A histidine on a surface loop is the most distinctive residue at this site on an FMN-binding protein from Kiritimatiellota. It lies near helices that offer both greasy and charged side chains, and the starting nanobody reached it from several directions.

The target sequence: MNSKCRQILLLIWLSLAGLSQSGVASDSFVQGVLGELPAEEKILLRGEVLDAIRTVYGNRYPASSVSYWEKAGRRVWILKSRGKHGYVEAGFVTEAERLVRVRVLDSKEVRGKVIETERFLKQFVGSGLDETHQLDQRVDGVSGATVSVNALKKMALVALVLDSFVSDGISPCL

The starting nanobody: QVQLVESGGGLVQPGRSLRLSCAASGYDFSTSIMAWYRQAPGKQRELVASILAERIAKYADSVKGRFTISRDNGKNTVYLQMNSLKPEDTAVYYCNVGLGEYWGQGTQVTVSS

A model of the two together, with the target as the first chain:
């Protein structure tokens, strides 16, 4: 009965009691993908998780934890990365070690409408990690949006790596 | 200066096992992908296995279920456990860091009756 995971989540939520953390776009995306809004889980970026993220992201990821929601082997990851004009925030859906959906949730990029289109984002769908721990599908760039495209590629790798850790039994609360 | 030193190669009979080791120095490898490649005479060098951190391993189809890559970041060492060896596994095995950035000198593995 007593779960270290549930106790940690309870303490975090109680410390935020009376404050609603804004996340309407992310909550709507999670609801649309999973059919419900499960309890938010977090994976801490420390130890071997941090090492793996630094390897695929290339430097320090701009957070100490990543939020995700899970139902029936499908996980929704909310990630941020630095673009040219600010952060790009996007949702990545993983299932069976593959990306099944990508959605840009917030962006201040000049070319933001192009990278938000289904035509562009469908290039990520079906991607997994290849034998060199890179995306196993090509993602063609958009002229004038190289920084934003690279940010999305790096976030896609982060989602797949974190999904692998959670699938292998790394505790989301630890 | 980065150095990668392979060991553990040799001649073995089919069905037997070998364990390769690669000791690395001169670099912090905890944030690098480490890998084993192999090259048979007259063939292209091919990826055998790679490992991200100490946990996320990938394998070529030809070795899945027989080979296991592992690493010990405390010792800056990557290993390849090769079980159920076949004659077609005969090659020079190379340790690699950074997806081609650094290479060892190689160690010969020969699987023959």
């Amino acid at each position: 009965m007593n779960s270290k995971c549930r106790q940690i989540l309870l303490l975090i939520w109680l410390s935020l009691a009376g404050l609603s953390q804004s996340g309407v776009a992310s909550d709507s995306f999670v609801q649309g993908v999973l059919g419900e809004l499960p309890a938010e889980e977090k994976i801490l970026l420390r130890g071997e998780v941090l090492d793996a993220i630094r390897t695929v992201y290339g430097n320090r990821y701009p957070a100490s934890s990543v939020s995700y929601w899970e139902k029936a082997g499908r996980r929704v990851w909310i990630l941020k990365s630095r673009g040219k004009h600010g952060y790009v925030e996007a949702g990545f859906v993983t299932e069976a070690e593959r990306l099944v959906r990508v959605r840009v949730l917030d962006s201040k990029e000049v070319r933001g409408k192009v990278i938000e289109t289904e035509r562009f984002l469908k290039q990520f769908v079906g991607s997994g990690l290849d034998e060199t721990h890179q995306l196993d599908q090509r993602v063609d760039g958009v002229s004038g949006a190289t920084v934003s495209v690279n940010a999305l590629k790096k976030m896609a790798l982060v989602a797949l790596v974190l999904d692998s850790f959670v699938s292998d039994g790394i505790s989301p609360c630890l | 200066q980065v150095q990668l030193v392979e060991s553990g190669g040799g001649l073995v009979q089919p069905g037997r096992s070998l364990r390769l080791s690669c000791a690395a120095s001169g670099y912090d490898f905890s944030t690098s992908i480490m890998a084993w490649y192999r090259q048979a005479p007259g063939k292209q060098r091919e990826l055998v296995a790679s490992i991200l951190a100490e946990r996320i391993a990938k394998y070529a189809d030809s070795v899945k279920g027989r080979f296991t890559i592992s690493r010990d970041n405390g010792k800056n060492t990557v290993y390849l456990q090769m079980n159920s060896l076949k004659p077609e596994d005969t090659a020079v095995y190379y340790c690699n860091v950074g997806l081609g950035e650094y290479w060892g000198q190689g160690t010969q593995v020969t699987v023959s009756s």

Residues are numbered sequentially along each chain, not by an antibody scheme. All structures and binding effects here are model predictions, and experiments might show something different.

The nanobody's CDR2 made most of the initial contacts, with Ser50, Leu52, Ile56 and Lys58 gathered around that histidine, the target's His133. Each candidate was built on the baseline, the best design up to that point, and compared with it.

## Positions 30 and 52

Giving the binder glycine in place of Ser30 and phenylalanine in place of Leu52 was predicted to make binding much weaker. Ser30, in CDR1, had only grazed the target's Asp51 and Thr55, whereas Leu52 had nestled among its Ala52, Thr55, Val56, His133 and Val161. The candidate had no reliable docked structure. An aromatic ring may have been too bulky for that pocket, though this pair alone could not separate the swaps.

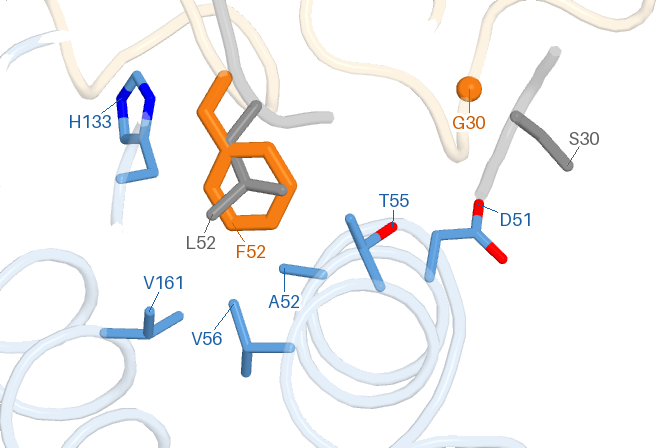
Gly30 and Phe52 near the target's Asp51, Thr55, Val56 and His133, with old side chains in gray, new ones in orange and target residues in blue. Here and below, any dashes link polar atoms that lie close in one sampled model; a bond that most other predictions lack is treated as absent in the text.

## Positions 54 and 99

When aspartate in place of Glu54 and isoleucine in place of Leu99 were introduced, predicted binding fell sharply. The binder's Glu54 had sat near the like-charged Glu48 of the target, and Leu99, in CDR3, had rested on the target's Thr132. Both swaps were chemically mild, yet no convincing complex emerged. The old contacts did not explain why.

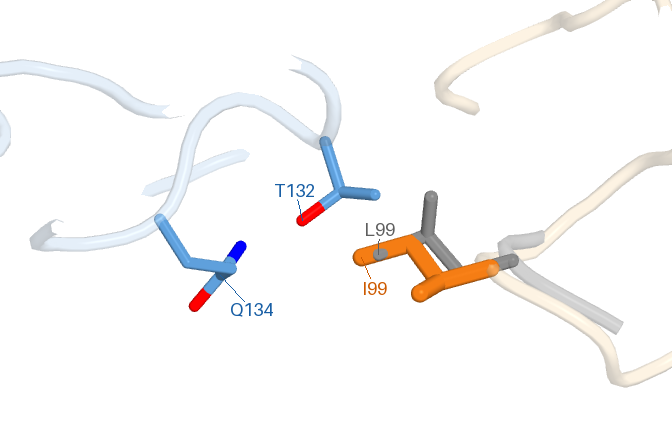
Isoleucine in place of Leu99, beside the target's Thr132 and Gln134.

## Histidine at position 50

Histidine in place of the binder's Ser50 badly impaired modelled binding. The serine had hydrogen-bonded to the target's His133 and to the backbone of its Glu131. With histidine, the nanobody could not be placed with confidence. Histidine can form hydrogen bonds too, but its ring probably needed more room than this spot allowed.

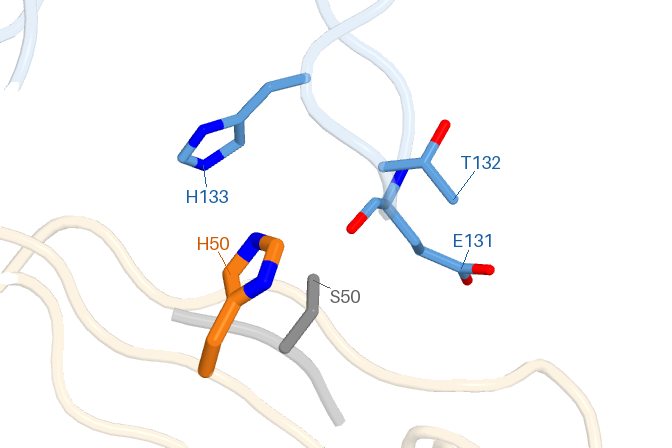
Histidine in place of Ser50, facing the target's Glu131, Thr132 and His133.

## Positions 51 and 53

Adding glutamine in place of Ile51 and lysine in place of Ala53 was expected to weaken binding greatly. Of these CDR2 residues, Ile51 had just brushed the target's His133, while Ala53 had lain against its Ala52. No dependable pose remained. Position 51 usually faces a nanobody's core, where a polar group is unwelcome, and lysine may have crowded the target helix. Either could have been responsible.

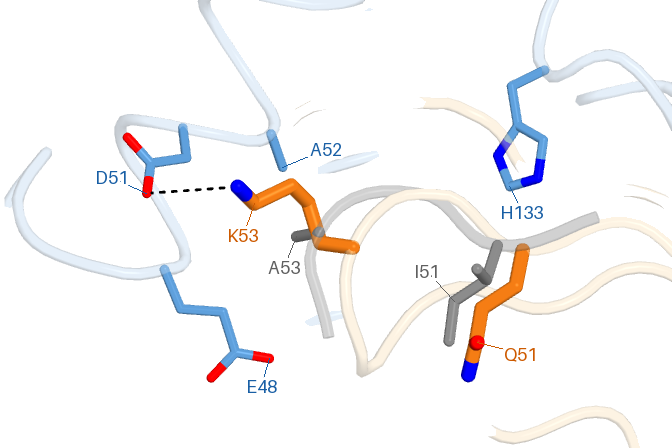
Gln51 and Lys53, with the target's Glu48, Asp51, Ala52 and His133.

## Positions 31 and 53

With leucine in place of Thr31 and aspartate in place of Ala53, the binder's predicted affinity dropped steeply. Thr31, in CDR1, had leaned on the target's Arg54 and hydrogen-bonded through its backbone to Thr55. The new arrangement was too uncertain to read. Aspartate may have been too large, or repelled by the target's nearby Glu48 and Asp51, but its effect could not be separated from the leucine's.

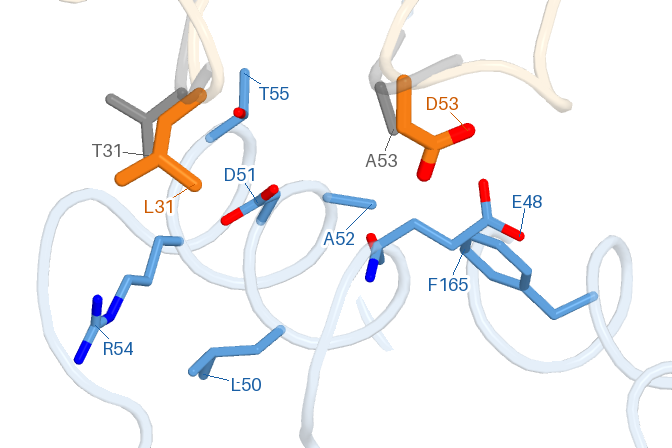
Leu31 and Asp53, laid onto the earlier design's pose, near the target's Glu48, Asp51, Ala52 and Arg54.

## Positions 31 and 99

Histidine in place of Thr31, together with proline in place of Leu99, improved predicted binding. His31 kept the contact with the target's Arg54 and gave up the backbone bond to Thr55, but it now touched Asp51 and hydrogen-bonded to it. Pro99 made no lasting contact where leucine had met the target's Thr132. Elsewhere, the binder's Ile56 gained a backbone hydrogen bond to His133, while its Lys58 slipped off that residue.

Histidine is a plausible partner for a carboxylate, though the proline may also have helped by stiffening CDR3. Both swaps entered the baseline.

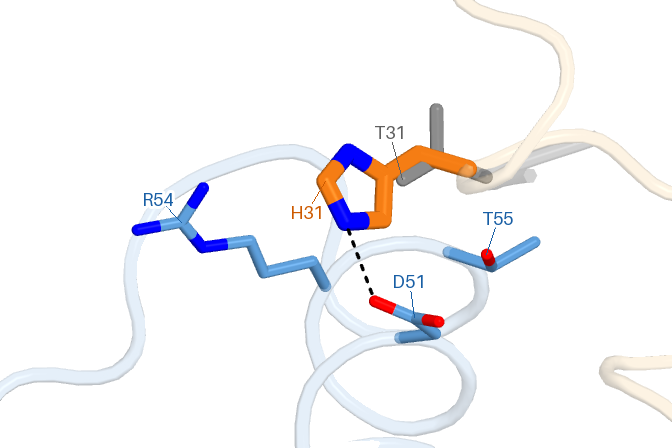
Histidine in place of Thr31, beside the target's Asp51, Arg54 and Thr55.

## Lysine at position 50

Putting lysine in place of the binder's Ser50 was predicted to make binding far weaker. The serine's hydrogen bonds to the target's Glu131 backbone and His133 gave way to an unresolved interface. A positive charge near a glutamate might look attractive, but the serine had bonded to that residue's main chain, and lysine was probably much too long to substitute.

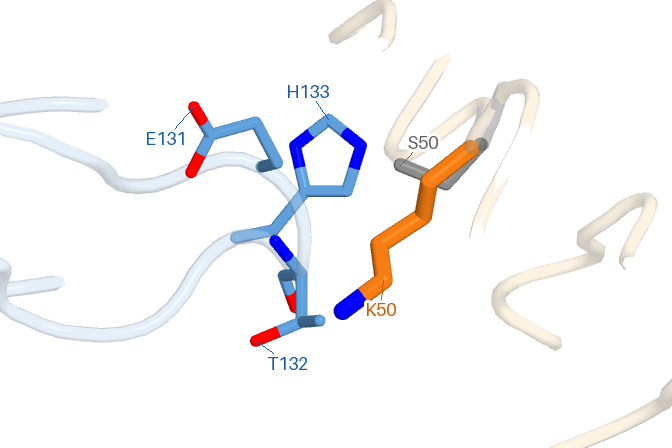
Lysine in place of Ser50, laid onto the earlier design's pose, with the target's Glu131, Thr132 and His133.

## Positions 55 and 56

When leucine in place of Arg55 and arginine in place of Ile56 went into CDR2, modelled binding weakened. Arg55 had formed a salt bridge with the target's Glu48 and lain against Phe165 and Ile170. Leucine retained only Glu48, through packing and a backbone hydrogen bond. Arg56 stayed on the target's Phe165 and gained a hydrogen bond to Ser164 and a salt bridge to Asp168, but lost isoleucine's hold on His133.

The binder's Lys58 returned to His133 but lost a hydrogen bond to the target's Leu129 backbone, and His31 let go of Asp51. The new polar contacts apparently did not repay these losses, and the baseline stood.

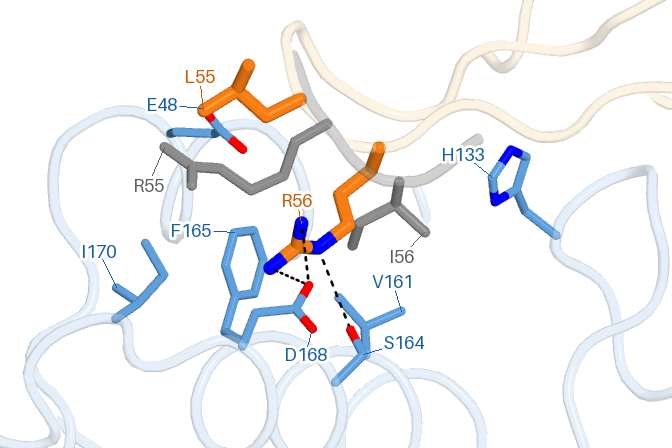
Leu55 and Arg56, among the target's Glu48, His133, Ser164, Phe165 and Asp168.

## Asparagine at position 53

Asparagine in place of the binder's Ala53 severely impaired predicted binding. Alanine had fitted against the target's Ala52, and its replacement left no credible pose. Because this swap was uncharged and came alone, it suggested a shortage of space, which would also fit the earlier lysine and aspartate candidates.

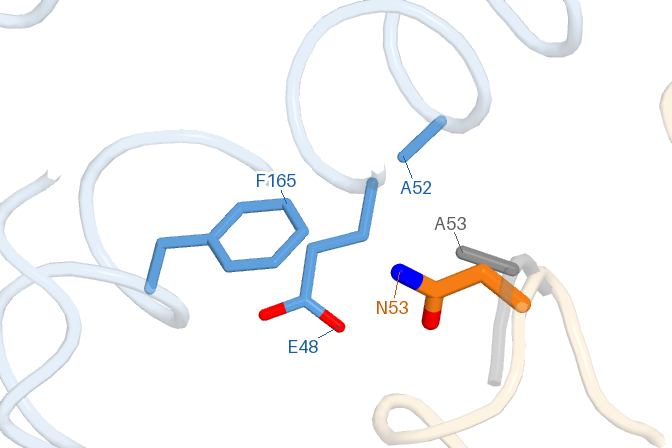
Asparagine in place of Ala53, near the target's Glu48, Ala52 and Phe165.

## Phenylalanine at position 56

Giving the binder phenylalanine in place of Ile56 was expected to make binding tighter. Isoleucine had touched the target's His133 and Phe165. The ring kept both and extended to Leu129, Val161 and Ser164, although the backbone hydrogen bond to His133 was no longer seen. The binder's Lys58 regained His133, and its Glu54 was no longer close to the target's Glu48.

A broad, nonpolar side chain seemed to fill this largely hydrophobic patch more completely. Phe56 joined the baseline.

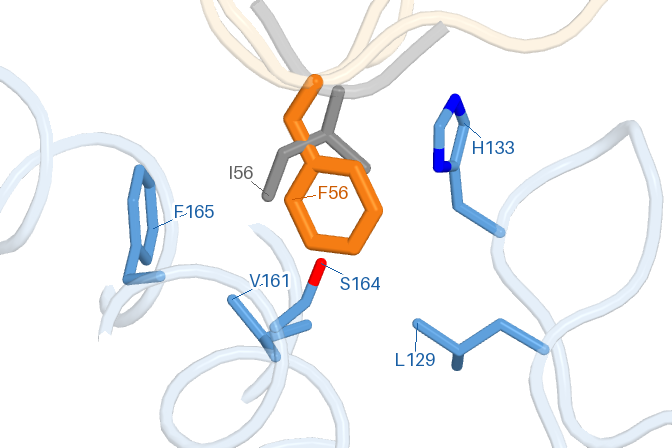
Phenylalanine in place of Ile56, against the target's Leu129, His133, Val161, Ser164 and Phe165.

## Positions 31 and 50

Once glutamate in place of His31 and glutamine in place of Ser50 were introduced, computed binding was much weaker. The binder's His31 had hydrogen-bonded to the target's Asp51, and Ser50 to its Glu131 backbone and His133. No trustworthy complex was found. Glutamate would bring a negative charge toward Asp51, and glutamine was another large residue at position 50, so both were suspects.

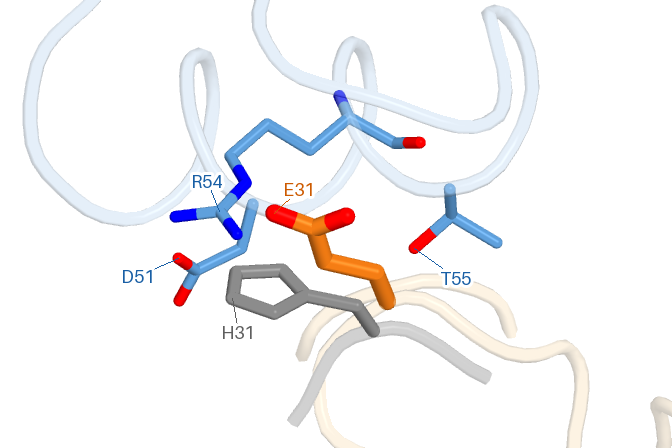
Glutamate in place of His31, laid onto the earlier design's pose, near the target's Asp51, Arg54 and Thr55.

## Threonine at position 50

Threonine in place of the binder's Ser50 impaired predicted binding, though less than the larger replacements had. It preserved the hydrogen bonds to the target's Glu131 backbone and His133, while the binder's Glu54 again sat near the target's Glu48. That repulsion, or a tight fit for the extra methyl group, may have been the cost. Serine stayed.

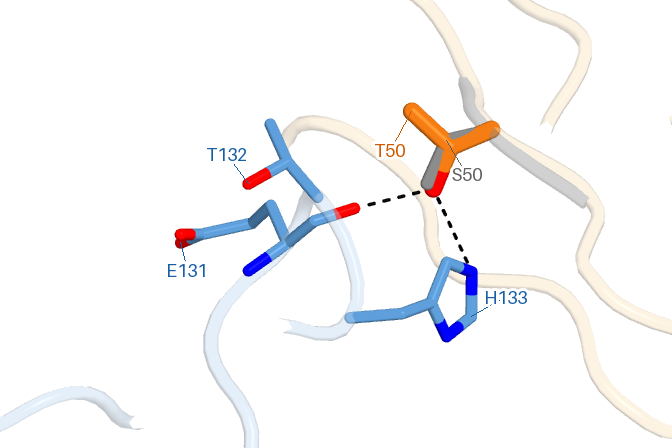
Threonine in place of Ser50, beside the target's Glu131, Thr132 and His133.

## Positions 33 and 56

Adding proline in place of Ile33 and tyrosine in place of Phe56 was predicted to weaken binding drastically. Ile33, in CDR1, had rested on the target's Thr55 and His133, and Phe56 had covered the patch around Val161 and Phe165. The candidate settled into no clear pose. Proline could have distorted the backbone, or tyrosine could have pushed a hydroxyl into greasy surroundings, but neither was tested alone.

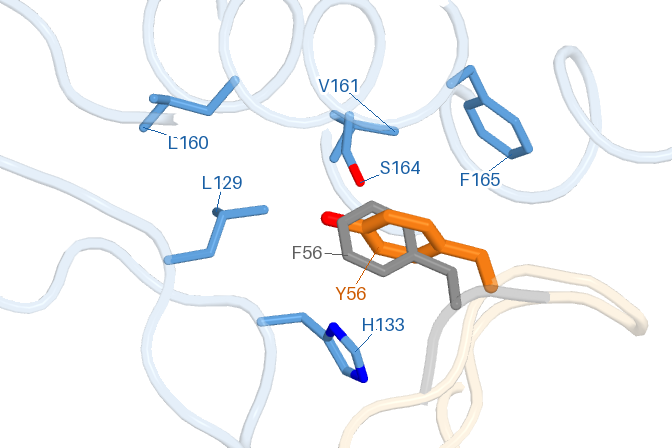
Tyrosine in place of Phe56, with the target's Leu129, His133, Leu160, Val161 and Phe165.

## Phenylalanine at position 52

When phenylalanine in place of the binder's Leu52 was introduced by itself, expected binding deteriorated sharply. Leucine's fit among the target's Ala52, Thr55, Val56, His133 and Val161 was replaced by no reliable pose. This supported the suspicion raised by the first candidate: the pocket seemed to have room for leucine but not for a rigid ring.

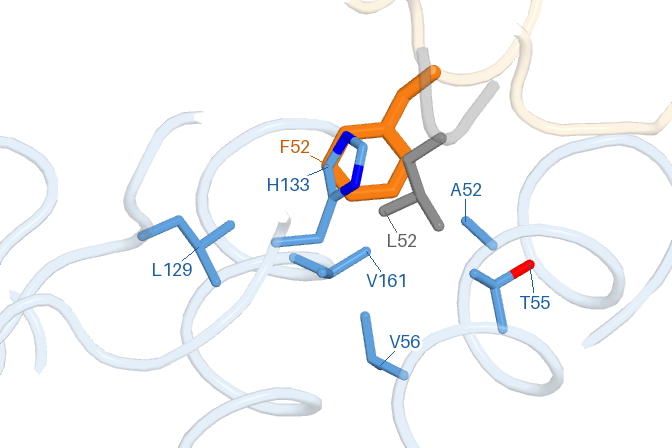
Phenylalanine in place of Leu52, among the target's Ala52, Thr55, Val56, His133 and Val161.

## Positions 30 and 53

Leucine in place of Ser30, along with glycine in place of Ala53, improved modelled binding. The binder's Leu30 settled against the target's Asp51, which serine had only skimmed. Ala53 had been touching the target's Glu48 in this baseline, whereas glycine made no persistent contact. Leucine may have added useful surface and glycine may have eased a tight approach, but their shares were unknown. Both were kept.

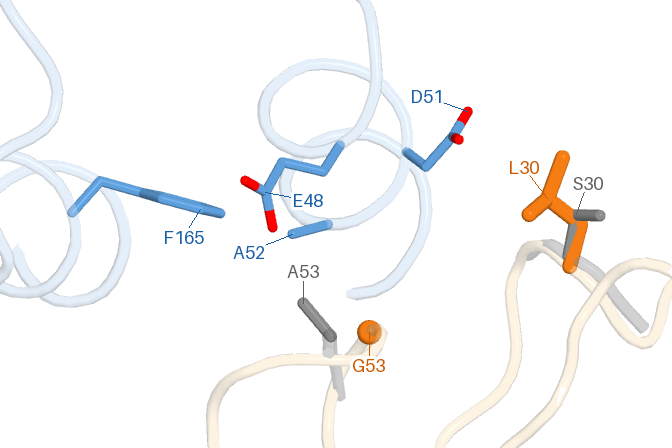
Leu30 and Gly53, near the target's Glu48, Asp51, Ala52 and Phe165.

## What the target wants

That candidate was the best overall, carrying Leu30, His31, Gly53, Phe56 and Pro99. Its interface was confidently modelled, and its predicted binding was far better than the starting nanobody's.

The final nanobody: QVQLVESGGGLVQPGRSLRLSCAASGYDFLHSIMAWYRQAPGKQRELVASILGERFAKYADSVKGRFTISRDNGKNTVYLQMNSLKPEDTAVYYCNVGPGEYWGQGTQVTVSS

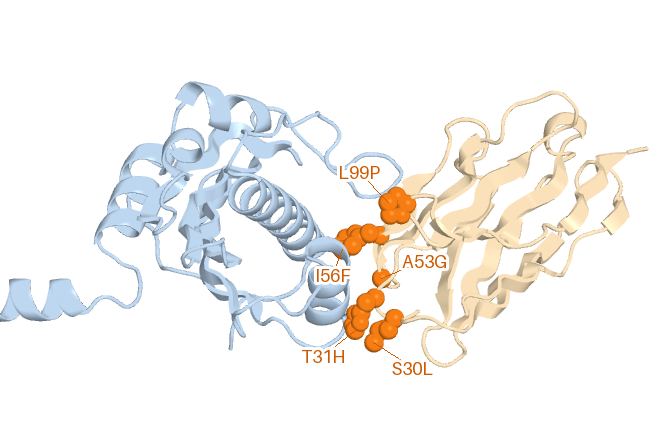
The whole final complex, with the target in pale blue, the binder in pale orange and side chains that differ from the start as orange spheres.

The predictions favor a binder that surrounds the target's His133. In the final model, the binder's Ile33, Leu52 and Lys58 packed against it, while Ser50 and the backbone of Phe56 hydrogen-bonded to it. Position 50 did best with serine's small hydroxyl, position 52 with leucine's aliphatic shape, and position 56 with a nonpolar ring against the target's Phe165.

Around that center, the models favor partners for the target's acidic residues. The binder's His31 hydrogen-bonded to Asp51 with Leu30 alongside, Arg55 formed salt bridges with Glu48 and Asp168, and Lys58 and the framework's Leu47 lay against Glu131. CDR3 needed no steady contact.

Above all, the predictions argue against extra bulk in tight places: anything larger than serine at binder position 50, phenylalanine at 52, or a side chain bigger than alanine at 53. Acidic residues facing the target's Glu48 or Asp51 also looked risky, though that evidence came from paired swaps.